The target is an endoflagellar protein from unclassified Acidobacteriota, possibly a single domain of it.

Target sequence: MIVVKKINGQEIVVNCELIETIEFTPHAVMCLTTGEKLIVDETRNDLLKKIIDYKRTIHQRPEAMGWI

Starting nanobody, numbered sequentially along the chain: QVQLVETGGGLVQAGGSLRLSCAASGNIRAISTMGWFRQAPGKQRELVAAIDTRLTPEYADSVKGRFTISRDNTKGSVYLQMNSLKPEDTAVYYCAALTPIRPGLYNLYWGRGTQVTVSS

Here is the predicted structure of the unmutated complex.
């Protein structure tokens, strides 16, 4: 799970396994496997860092499925 | 919409105890998971403890055995009992709550935070 900020200021928690593609035009648009599109107020570097940090966490603690 | 208000922070000597409380208001029936985060100066906000509607707790390794999270689903309240406090526990403690949108997608709500200071 990662925390991202929507363009409207609302913070949301997203299961990284649901993220299919991310496009930047100019805001980040997360396309989920459910068909949903989320416009998030995150820079490319911040978003990639959050995803990488999540993947490191689950590699070290695969049974820890709670919050990030 | 959910609003969260923390109470119980303060100054305590090392080895002491504090109990934090968080009251939720608004759409509390929609809350799935509640928890506590903390942020020390110059550090990123980190998870301390979380608890689901089945009262199943989860703890950061650094607080296991010292902190206990509990929850009252009826009141929409969450509590953090902090024992054997160390100077490293000094931080602003934030209450957090999730409301589900879909599986794997949640709204996240924060409280204002409460300062906990542990002196040596």
């Amino acid at each position: 799970m990662i925390v991202v900020k929507k363009i409207n200021g609302q913070e949301i928690v997203v299961n990284c396994e649901l993220i299919e593609t991310i496009e930047f035009t100019p805001h980040a648009v997360m396309c989920l496997t459910t068909g949903e599109k989320l416009i998030v107020d995150e820079t490319r570097n911040d978003l990639l860092k959050k995803i990488i940090d999540y993947k490191r966490t689950i590699h070290q603690r695969p049974e820890a499925m709670g919050w990030i | 919409q959910v609003q969260l208000v923390e109470t119980g922070g303060g100054l305590v000597q090392a080895g002491g105890s504090l109990r934090l409380s968080c009251a939720a208001s608004g759409n509390i029936r929609a809350i799935s998971t509640m928890g506590w985060f903390r942020q020390a100066p110059g550090k990123q906000r980190e998870l301390v403890a979380a608890i689901d509607t089945r009262l199943t707790p989860e703890y950061a390794d650094s607080v296991k055995g010292r902190f206990t999270i509990s929850r009252d689903n009826t009141k929409g309240s969450v509590y953090l009992q902090m024992n054997s406090l160390k100077p490293e526990d000094t931080a602003v403690y934030y209450c957090a709550a999730l409301t589900p949108i879909r599986p794997g997608l949640y709204n996240l709500y924060w409280g204002r935070g409460t300062q906990v200071t542990v002196s040596s």

All structures and binding effects described here are computed estimates that only experiments could confirm.

## Mutant 1: Gly104Ser + Tyr109Asp

In the starting design, our baseline, CDR3 residue Gly104 makes a backbone-to-backbone hydrogen bond with target Asn15, while Tyr109 grazes target Gln10. Replacing both is predicted to impair binding severely. The mutant cannot be placed reliably on the target. Glycine may allow a backbone shape that serine disfavors, but either mutation could be responsible.

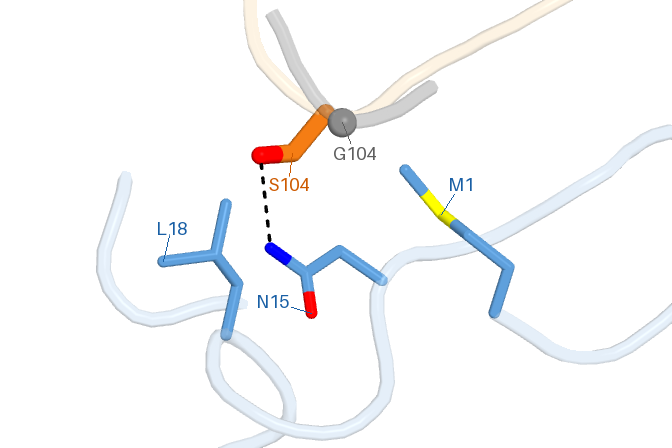
Gly104Ser near target Met1, Asn15 and Leu18, with the old side chain gray, the new one orange and target residues blue. Each close-up shows one of several predicted models, with close polar atoms joined by dashes; some don't hold up in repeat predictions, and the text doesn't count them.

## Mutant 2: Leu108Phe

Leu108 in CDR3 rests against Val3, Glu11 and Val13 of the target's strands, and hydrogen-bonds through backbone to target Gln10 and Glu11. Phenylalanine here is predicted to impair binding greatly, and no dependable complex emerges. Since the side chain remains hydrophobic, I suspect the ring is the wrong shape for this site.

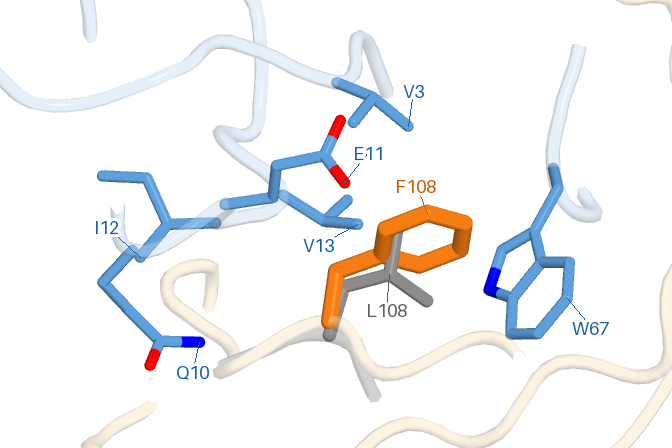
Leu108Phe among target Val3, Gln10, Glu11, Val13 and Trp67.

## Mutant 3: Ala30Ser

Ala30 lies in CDR1 and has no lasting contact with the target. Predicted binding is essentially unchanged. Serine stays out of the interface too, so its hydroxyl presumably has little to offer, and the baseline keeps alanine.

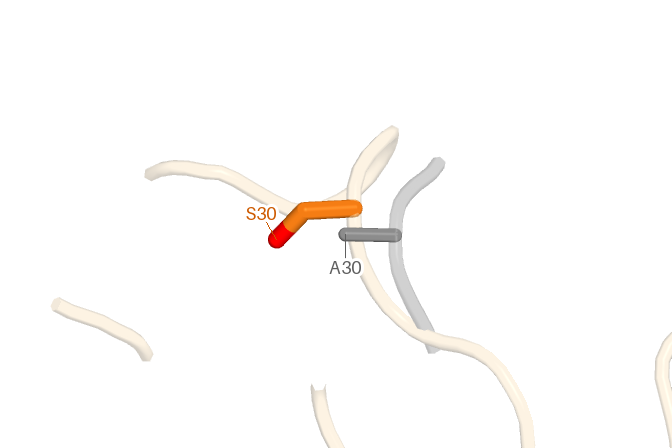
Ala30Ser, with no target residue close enough to draw.

## Mutant 4: Thr33Ser + Arg102Lys + Asn107Asp

CDR1's Thr33 leans on target Trp67. In CDR3, Arg102 forms a salt bridge with target Glu36, and Asn107 brushes target Gln10, Glu11 and Ile12. Together, the mutations are predicted to leave binding about where it was.

Lys102 preserves the salt bridge and lies against Glu36, Asp107 makes the same light contacts as asparagine, and Ser33 only skims Trp67. The binder's Leu105 also picks up target Leu32 and Leu38. Small gains and losses may cancel, and none of these mutations is kept.

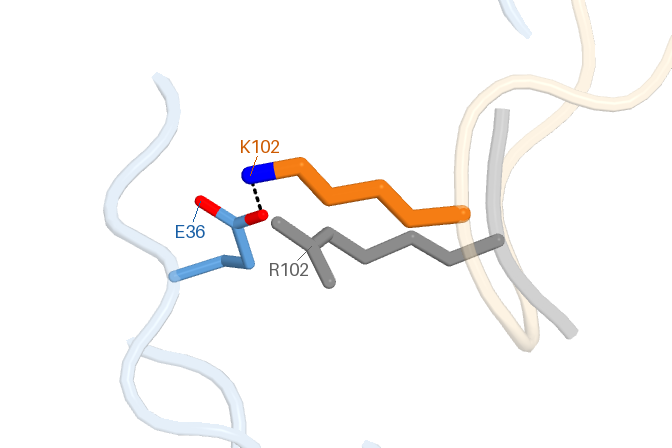
Arg102Lys beside target Glu36.

## Mutant 5: Leu108Arg

This mutation again replaces the CDR3 leucine lying on target Val3, Glu11 and Val13. The result is predicted to impair binding drastically, with no trustworthy binding mode. Arginine might in principle pair with Glu11, but it would bring a long, charged side chain against the valines. Taken with phenylalanine, this suggests the site needs both nonpolar character and modest size.

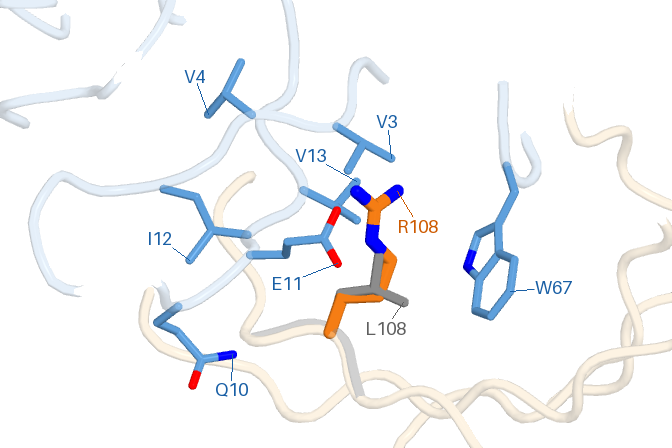
Leu108Arg laid onto the baseline pose, near target Val3, Glu11, Val13 and Trp67.

## Mutant 6: Tyr59Asp + Arg102Ser + Tyr109Gln

Tyr59 in CDR2 has no regular partner on the target. In CDR3, Arg102 pairs with target Glu36 and Tyr109 lightly meets target Gln10. The combination is predicted to improve binding, and all three mutations enter the baseline.

Asp59 engages target Arg61 through a salt bridge and a backbone hydrogen bond, Ser102 hydrogen-bonds to Glu36, and Gln109 sits clear of the target. Elsewhere, binder Glu58 bonds to the backbone of target Met65, binder Ala50 meets target Trp67, and binder Leu105 reaches target Leu32, although binder Leu108 loses its bond to Gln10. A better hold on the target's C-terminal loop is a plausible explanation, but this mutant cannot apportion the credit.

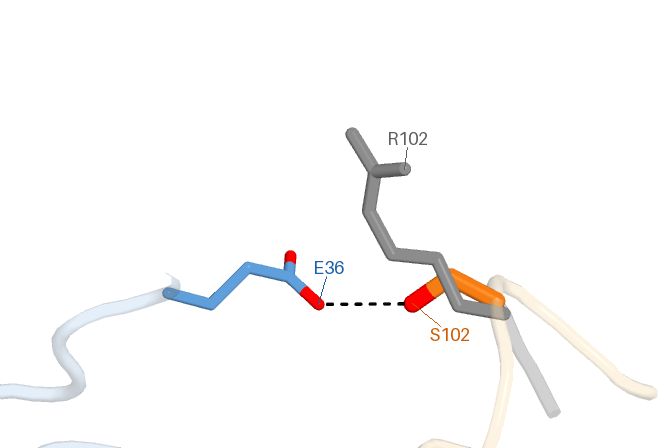
Arg102Ser beside target Glu36.

## Mutant 7: Glu58Asp

Glu58 in CDR2 now lies against target Ala64 and Met65 and hydrogen-bonds to the backbone of target Met65 and Gly66. Shortening it by one methylene is predicted to impair binding sharply. The complex becomes too uncertain to read. With the charge unchanged, the likely issue is reach: aspartate may fall short of that backbone.

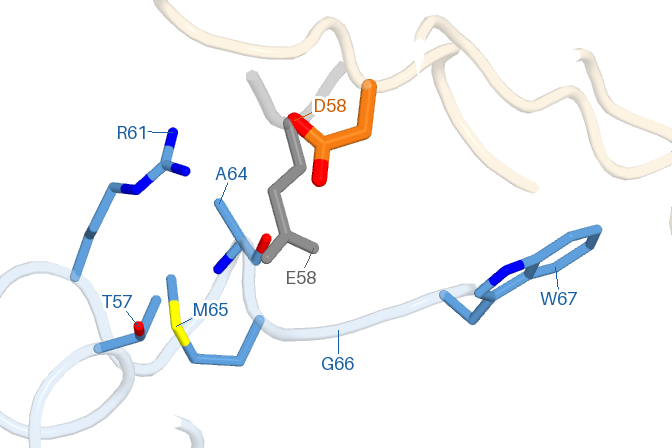
Glu58Asp near target Arg61, Ala64, Met65, Gly66 and Trp67.

## Mutant 8: Leu98Trp + Leu105Trp

Both leucines belong to CDR3, with Leu98 contacting target Met1, Val13 and Trp67, and Leu105 contacting target Val14, Leu32 and Leu38. The pair of tryptophans is predicted to impair binding heavily. No convincing arrangement of the two proteins results. These hydrophobic patches probably cannot accommodate so much bulk, though a single offending ring could be enough.

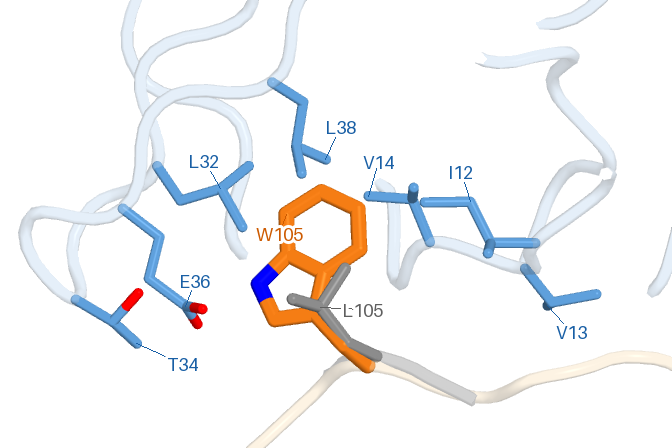
Leu105Trp laid onto the baseline pose, near target Val14, Leu32, Glu36 and Leu38.

## Mutant 9: Asp52Ser + Gly104Glu

CDR2's Asp52 just grazes target Met65, and CDR3's Gly104 bonds to the backbone of target Asn15. These mutations are predicted to impair binding markedly, again leaving the binder's placement unresolved. Both mutants that add a side chain at 104 have fared badly, which points to a need for glycine, although each carries a second mutation.

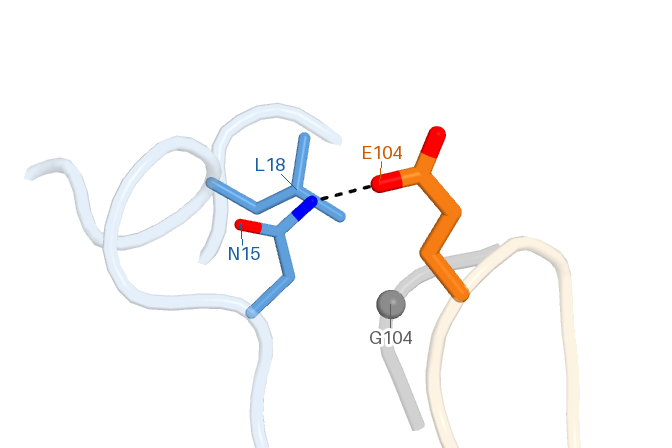
Gly104Glu near target Asn15 and Leu18.

## Mutant 10: Leu105Val

Here Leu105, which spans target Val14, Leu32 and Leu38, is mutated on its own. Valine is predicted to improve binding and joins the baseline. Of those partners it retains only Leu38, so the contacts do not explain the gain. Perhaps a smaller, beta-branched residue suits the extended backbone that runs alongside the target's strand.

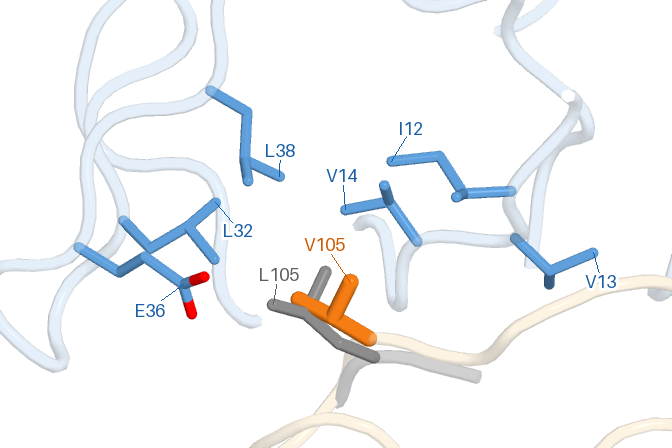
Leu105Val near target Val14, Leu32 and Leu38.

## Mutant 11: Glu58Asp + Pro103Ser + Asn107Tyr

Binder Glu58 holds the target loop from Ala64 to Gly66. In CDR3, Pro103 skims target Leu18 and Thr34, and Asn107 now hydrogen-bonds to target Gln10. This set is predicted to impair binding substantially.

Asp58 has no stable contact, and its neighbor Asp59 loses the backbone hydrogen bond to target Arg61. Ser103 behaves much like the proline, while Tyr107 trades the hydrogen bond for packing against target Gln10 and Ile12. Glu58Asp was very damaging alone, so it could account for the whole loss.

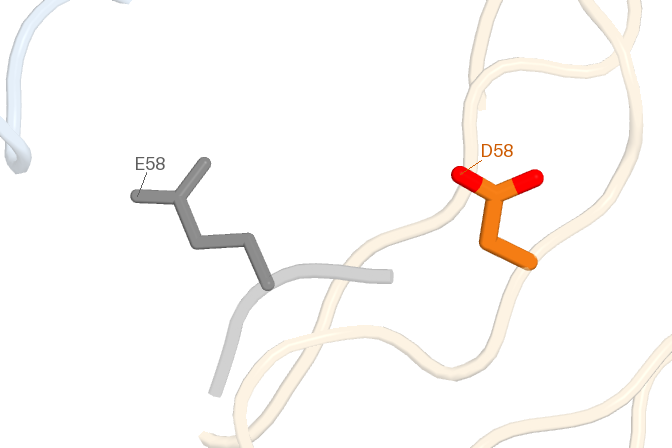
Glu58Asp with the old binder laid onto the new pose, where no target residue is close enough to draw.

## Mutant 12: Glu58Gln + Ser102Leu

These mutations replace CDR2's Glu58, bonded to the backbone of target Met65 and Gly66, and CDR3's Ser102, bonded to target Glu36. Together they are predicted to impair binding considerably.

Gln58 loses those bonds and merely brushes target Ala64, Met65 and Ile68. Leu102 lies against Glu36 but has no polar group to offer it. Glutamine matches glutamate in length, so the carboxylate itself may matter, though the leucine could share the blame.

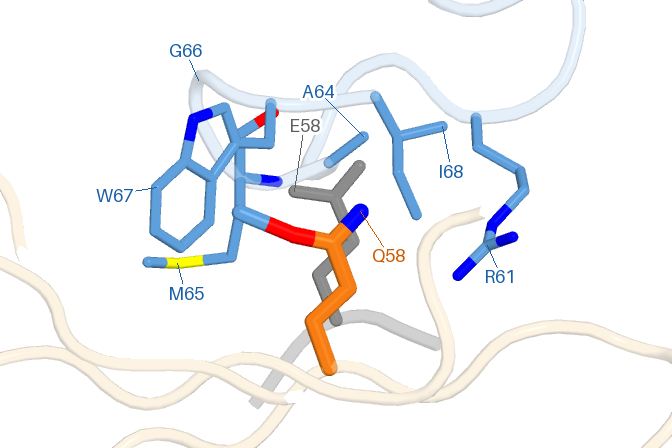
Glu58Gln near target Arg61, Ala64, Met65, Gly66 and Ile68.

## Mutant 13: Arg29Ala

Arg29 in CDR1 makes no persistent contact with the target. Trimming it to alanine is predicted to impair binding, so the arginine stays. Ala29 has no partner either, leaving the loss unexplained by contacts; an effect on loop shape or overall charge is possible.

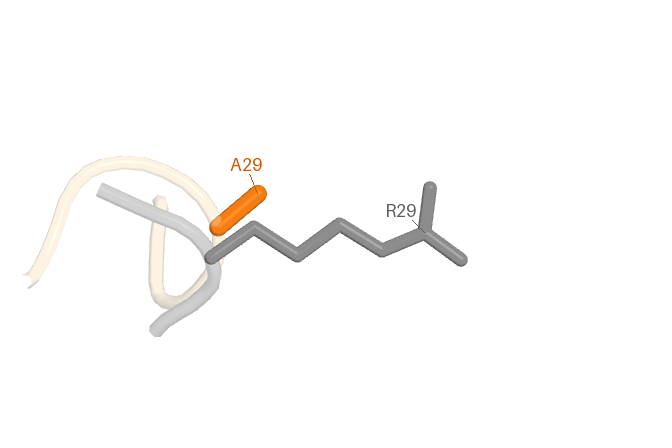
Arg29Ala, with no target residue near enough to show.

## Mutant 14: Asp59Gly + Tyr106Arg + Leu108Pro

Binder Asp59 pairs with target Arg61. In CDR3, Tyr106 covers target Met1 and Val13 and bonds to the Val13 backbone, while Leu108 contacts target Val3, Glu11, Val13 and Trp67 and bonds to the Glu11 backbone. Changing all three is predicted to impair binding profoundly.

No credible complex is found, and each mutation is suspect. Glycine removes a salt bridge, arginine puts charge on a nonpolar surface, and proline lacks the amide hydrogen used in strand pairing.

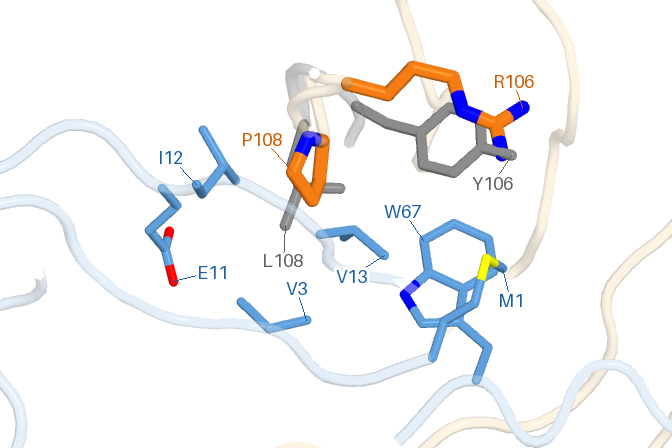
Leu108Pro and Tyr106Arg laid onto the baseline pose, near target Met1, Val3, Glu11, Val13 and Trp67.

## Mutant 15: Gly35Ala

Gly35, at the end of CDR1, makes only slight contact with target Trp67. Adding a methyl group is predicted to impair binding strongly. The binder shifts position, and Ala35 keeps no consistent contact. Binder Thr33 and Phe37 come off Trp67, and binder Glu58 leaves target Ala64. The glycine seems to provide the empty space that lets the tryptophan settle among its neighbors.

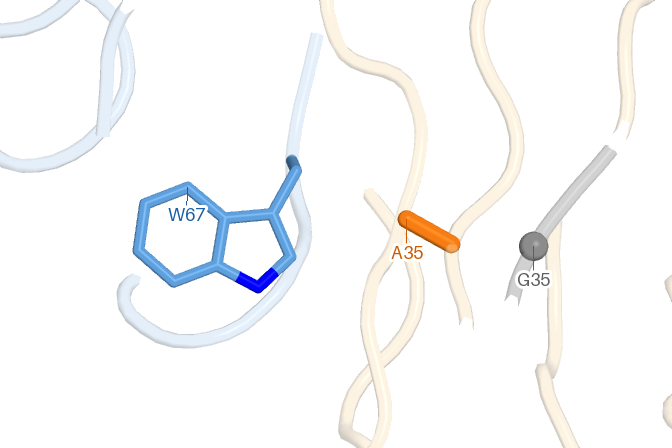
Gly35Ala beside target Trp67.

## Mutant 16: Thr53Ser + Leu55Gly

Thr53 and Leu55 are both in CDR2, and neither engages the target consistently. The pair is predicted to improve binding, and both mutations are carried forward. The new residues stay off the target as well, so no direct contact accounts for the gain. They may ease the loop into a favorable shape, but their contributions cannot be separated.

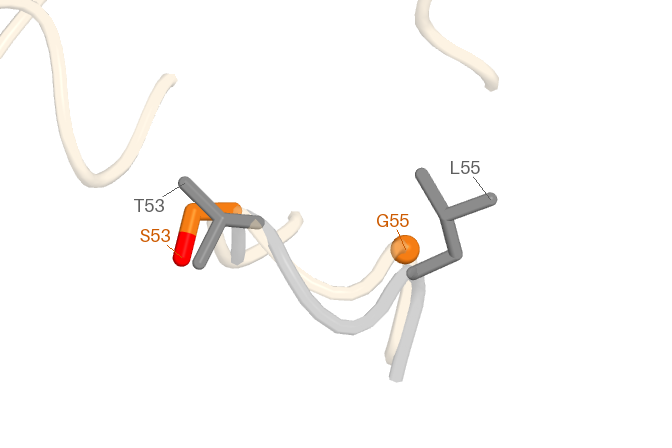
Thr53Ser and Leu55Gly, with no target residue close enough to draw.

## Mutant 17: Glu58Pro + Leu98Met

Binder Glu58 grips the target loop around Met65, and CDR3's Leu98 bridges target Met1, Val13 and Trp67. This mutant is predicted to impair binding by a wide margin.

Pro58 loses hold of the target, and Met98 keeps only Val13. Binder Ala50 also leaves target Met65, while target Arg61 loses its backbone hydrogen bond with binder Asp59 and its salt bridge with binder Asp61. Proline cannot reproduce the glutamate's bonds, which likely loosens this whole region, though methionine may contribute.

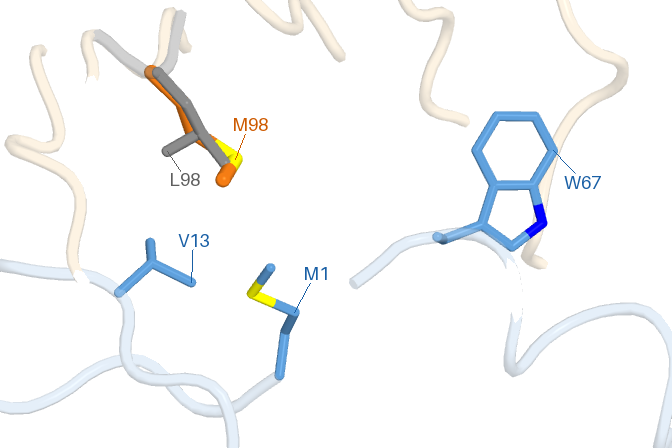
Leu98Met near target Met1, Val13 and Trp67.

## Mutant 18: Ser102Arg

This mutation restores the starting residue in place of CDR3's Ser102, which hydrogen-bonds to target Glu36. The reversal is predicted to impair binding, so serine remains.

Arg102 lies along Glu36 and re-forms the salt bridge, and binder Glu58 gains one with target Arg61, so the contacts alone would suggest the opposite. Immobilizing and desolvating a long side chain may cost more than the ion pair returns. The result suggests that serine contributed to the gain in mutant 6.

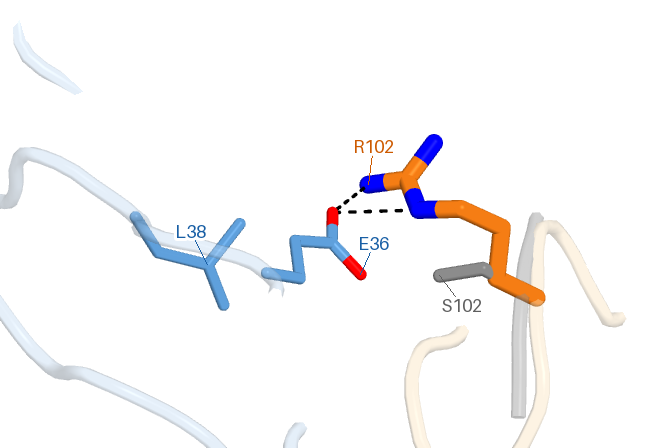
Ser102Arg near target Glu36 and Leu38.

## The final design

The best design is mutant 16, which carries Thr53Ser + Leu55Gly + Tyr59Asp + Arg102Ser + Leu105Val + Tyr109Gln. It is predicted to bind far better than the start, with a confidently modelled interface.

Final sequence: QVQLVETGGGLVQAGGSLRLSCAASGNIRAISTMGWFRQAPGKQRELVAAIDSRGTPEDADSVKGRFTISRDNTKGSVYLQMNSLKPEDTAVYYCAALTPISPGVYNLQWGRGTQVTVSS

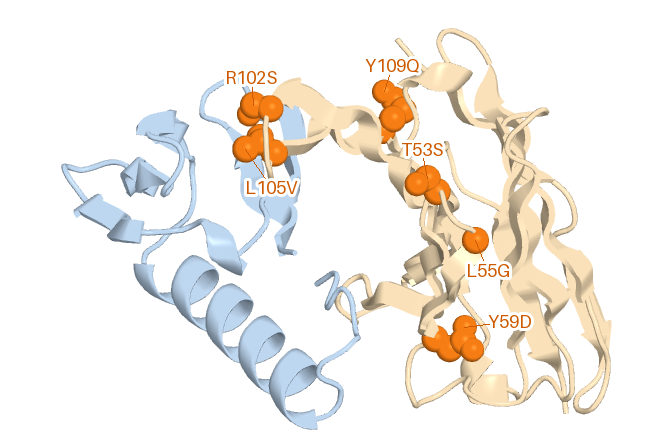
The final complex, with the target pale blue, the binder pale orange and side chains that differ from the start as orange spheres.

## What this target wants

The predictions favor a CDR3 that runs along the target's strand, with binder Gly104, Tyr106 and Leu108 pairing backbone to backbone with target Asn15, Val13 and Glu11. They favor leucine at 108 over an aromatic or charged residue, and valine over leucine at 105. Binder Asn107 and Trp110 add hydrogen bonds to target Gln10 and Glu11, and at 102 a small hydroxyl suits target Glu36 better than arginine does.

Target Trp67 is cradled by binder Thr33, Phe37, Leu47, Ala50, Ala96, Leu98 and Leu108, a largely nonpolar pocket that appears to need glycine at 35. Nearby, the predictions favor glutamate at 58 to reach the backbone of target Met65 and Gly66, with binder Asp59 and Asp61 facing target Arg61.

The predictions argue against shortening or replacing Glu58, filling the space at 35, or trimming Arg29. Less certainly, because the mutations came in combination, they also discourage a side chain at 104 and tryptophans at 98 and 105.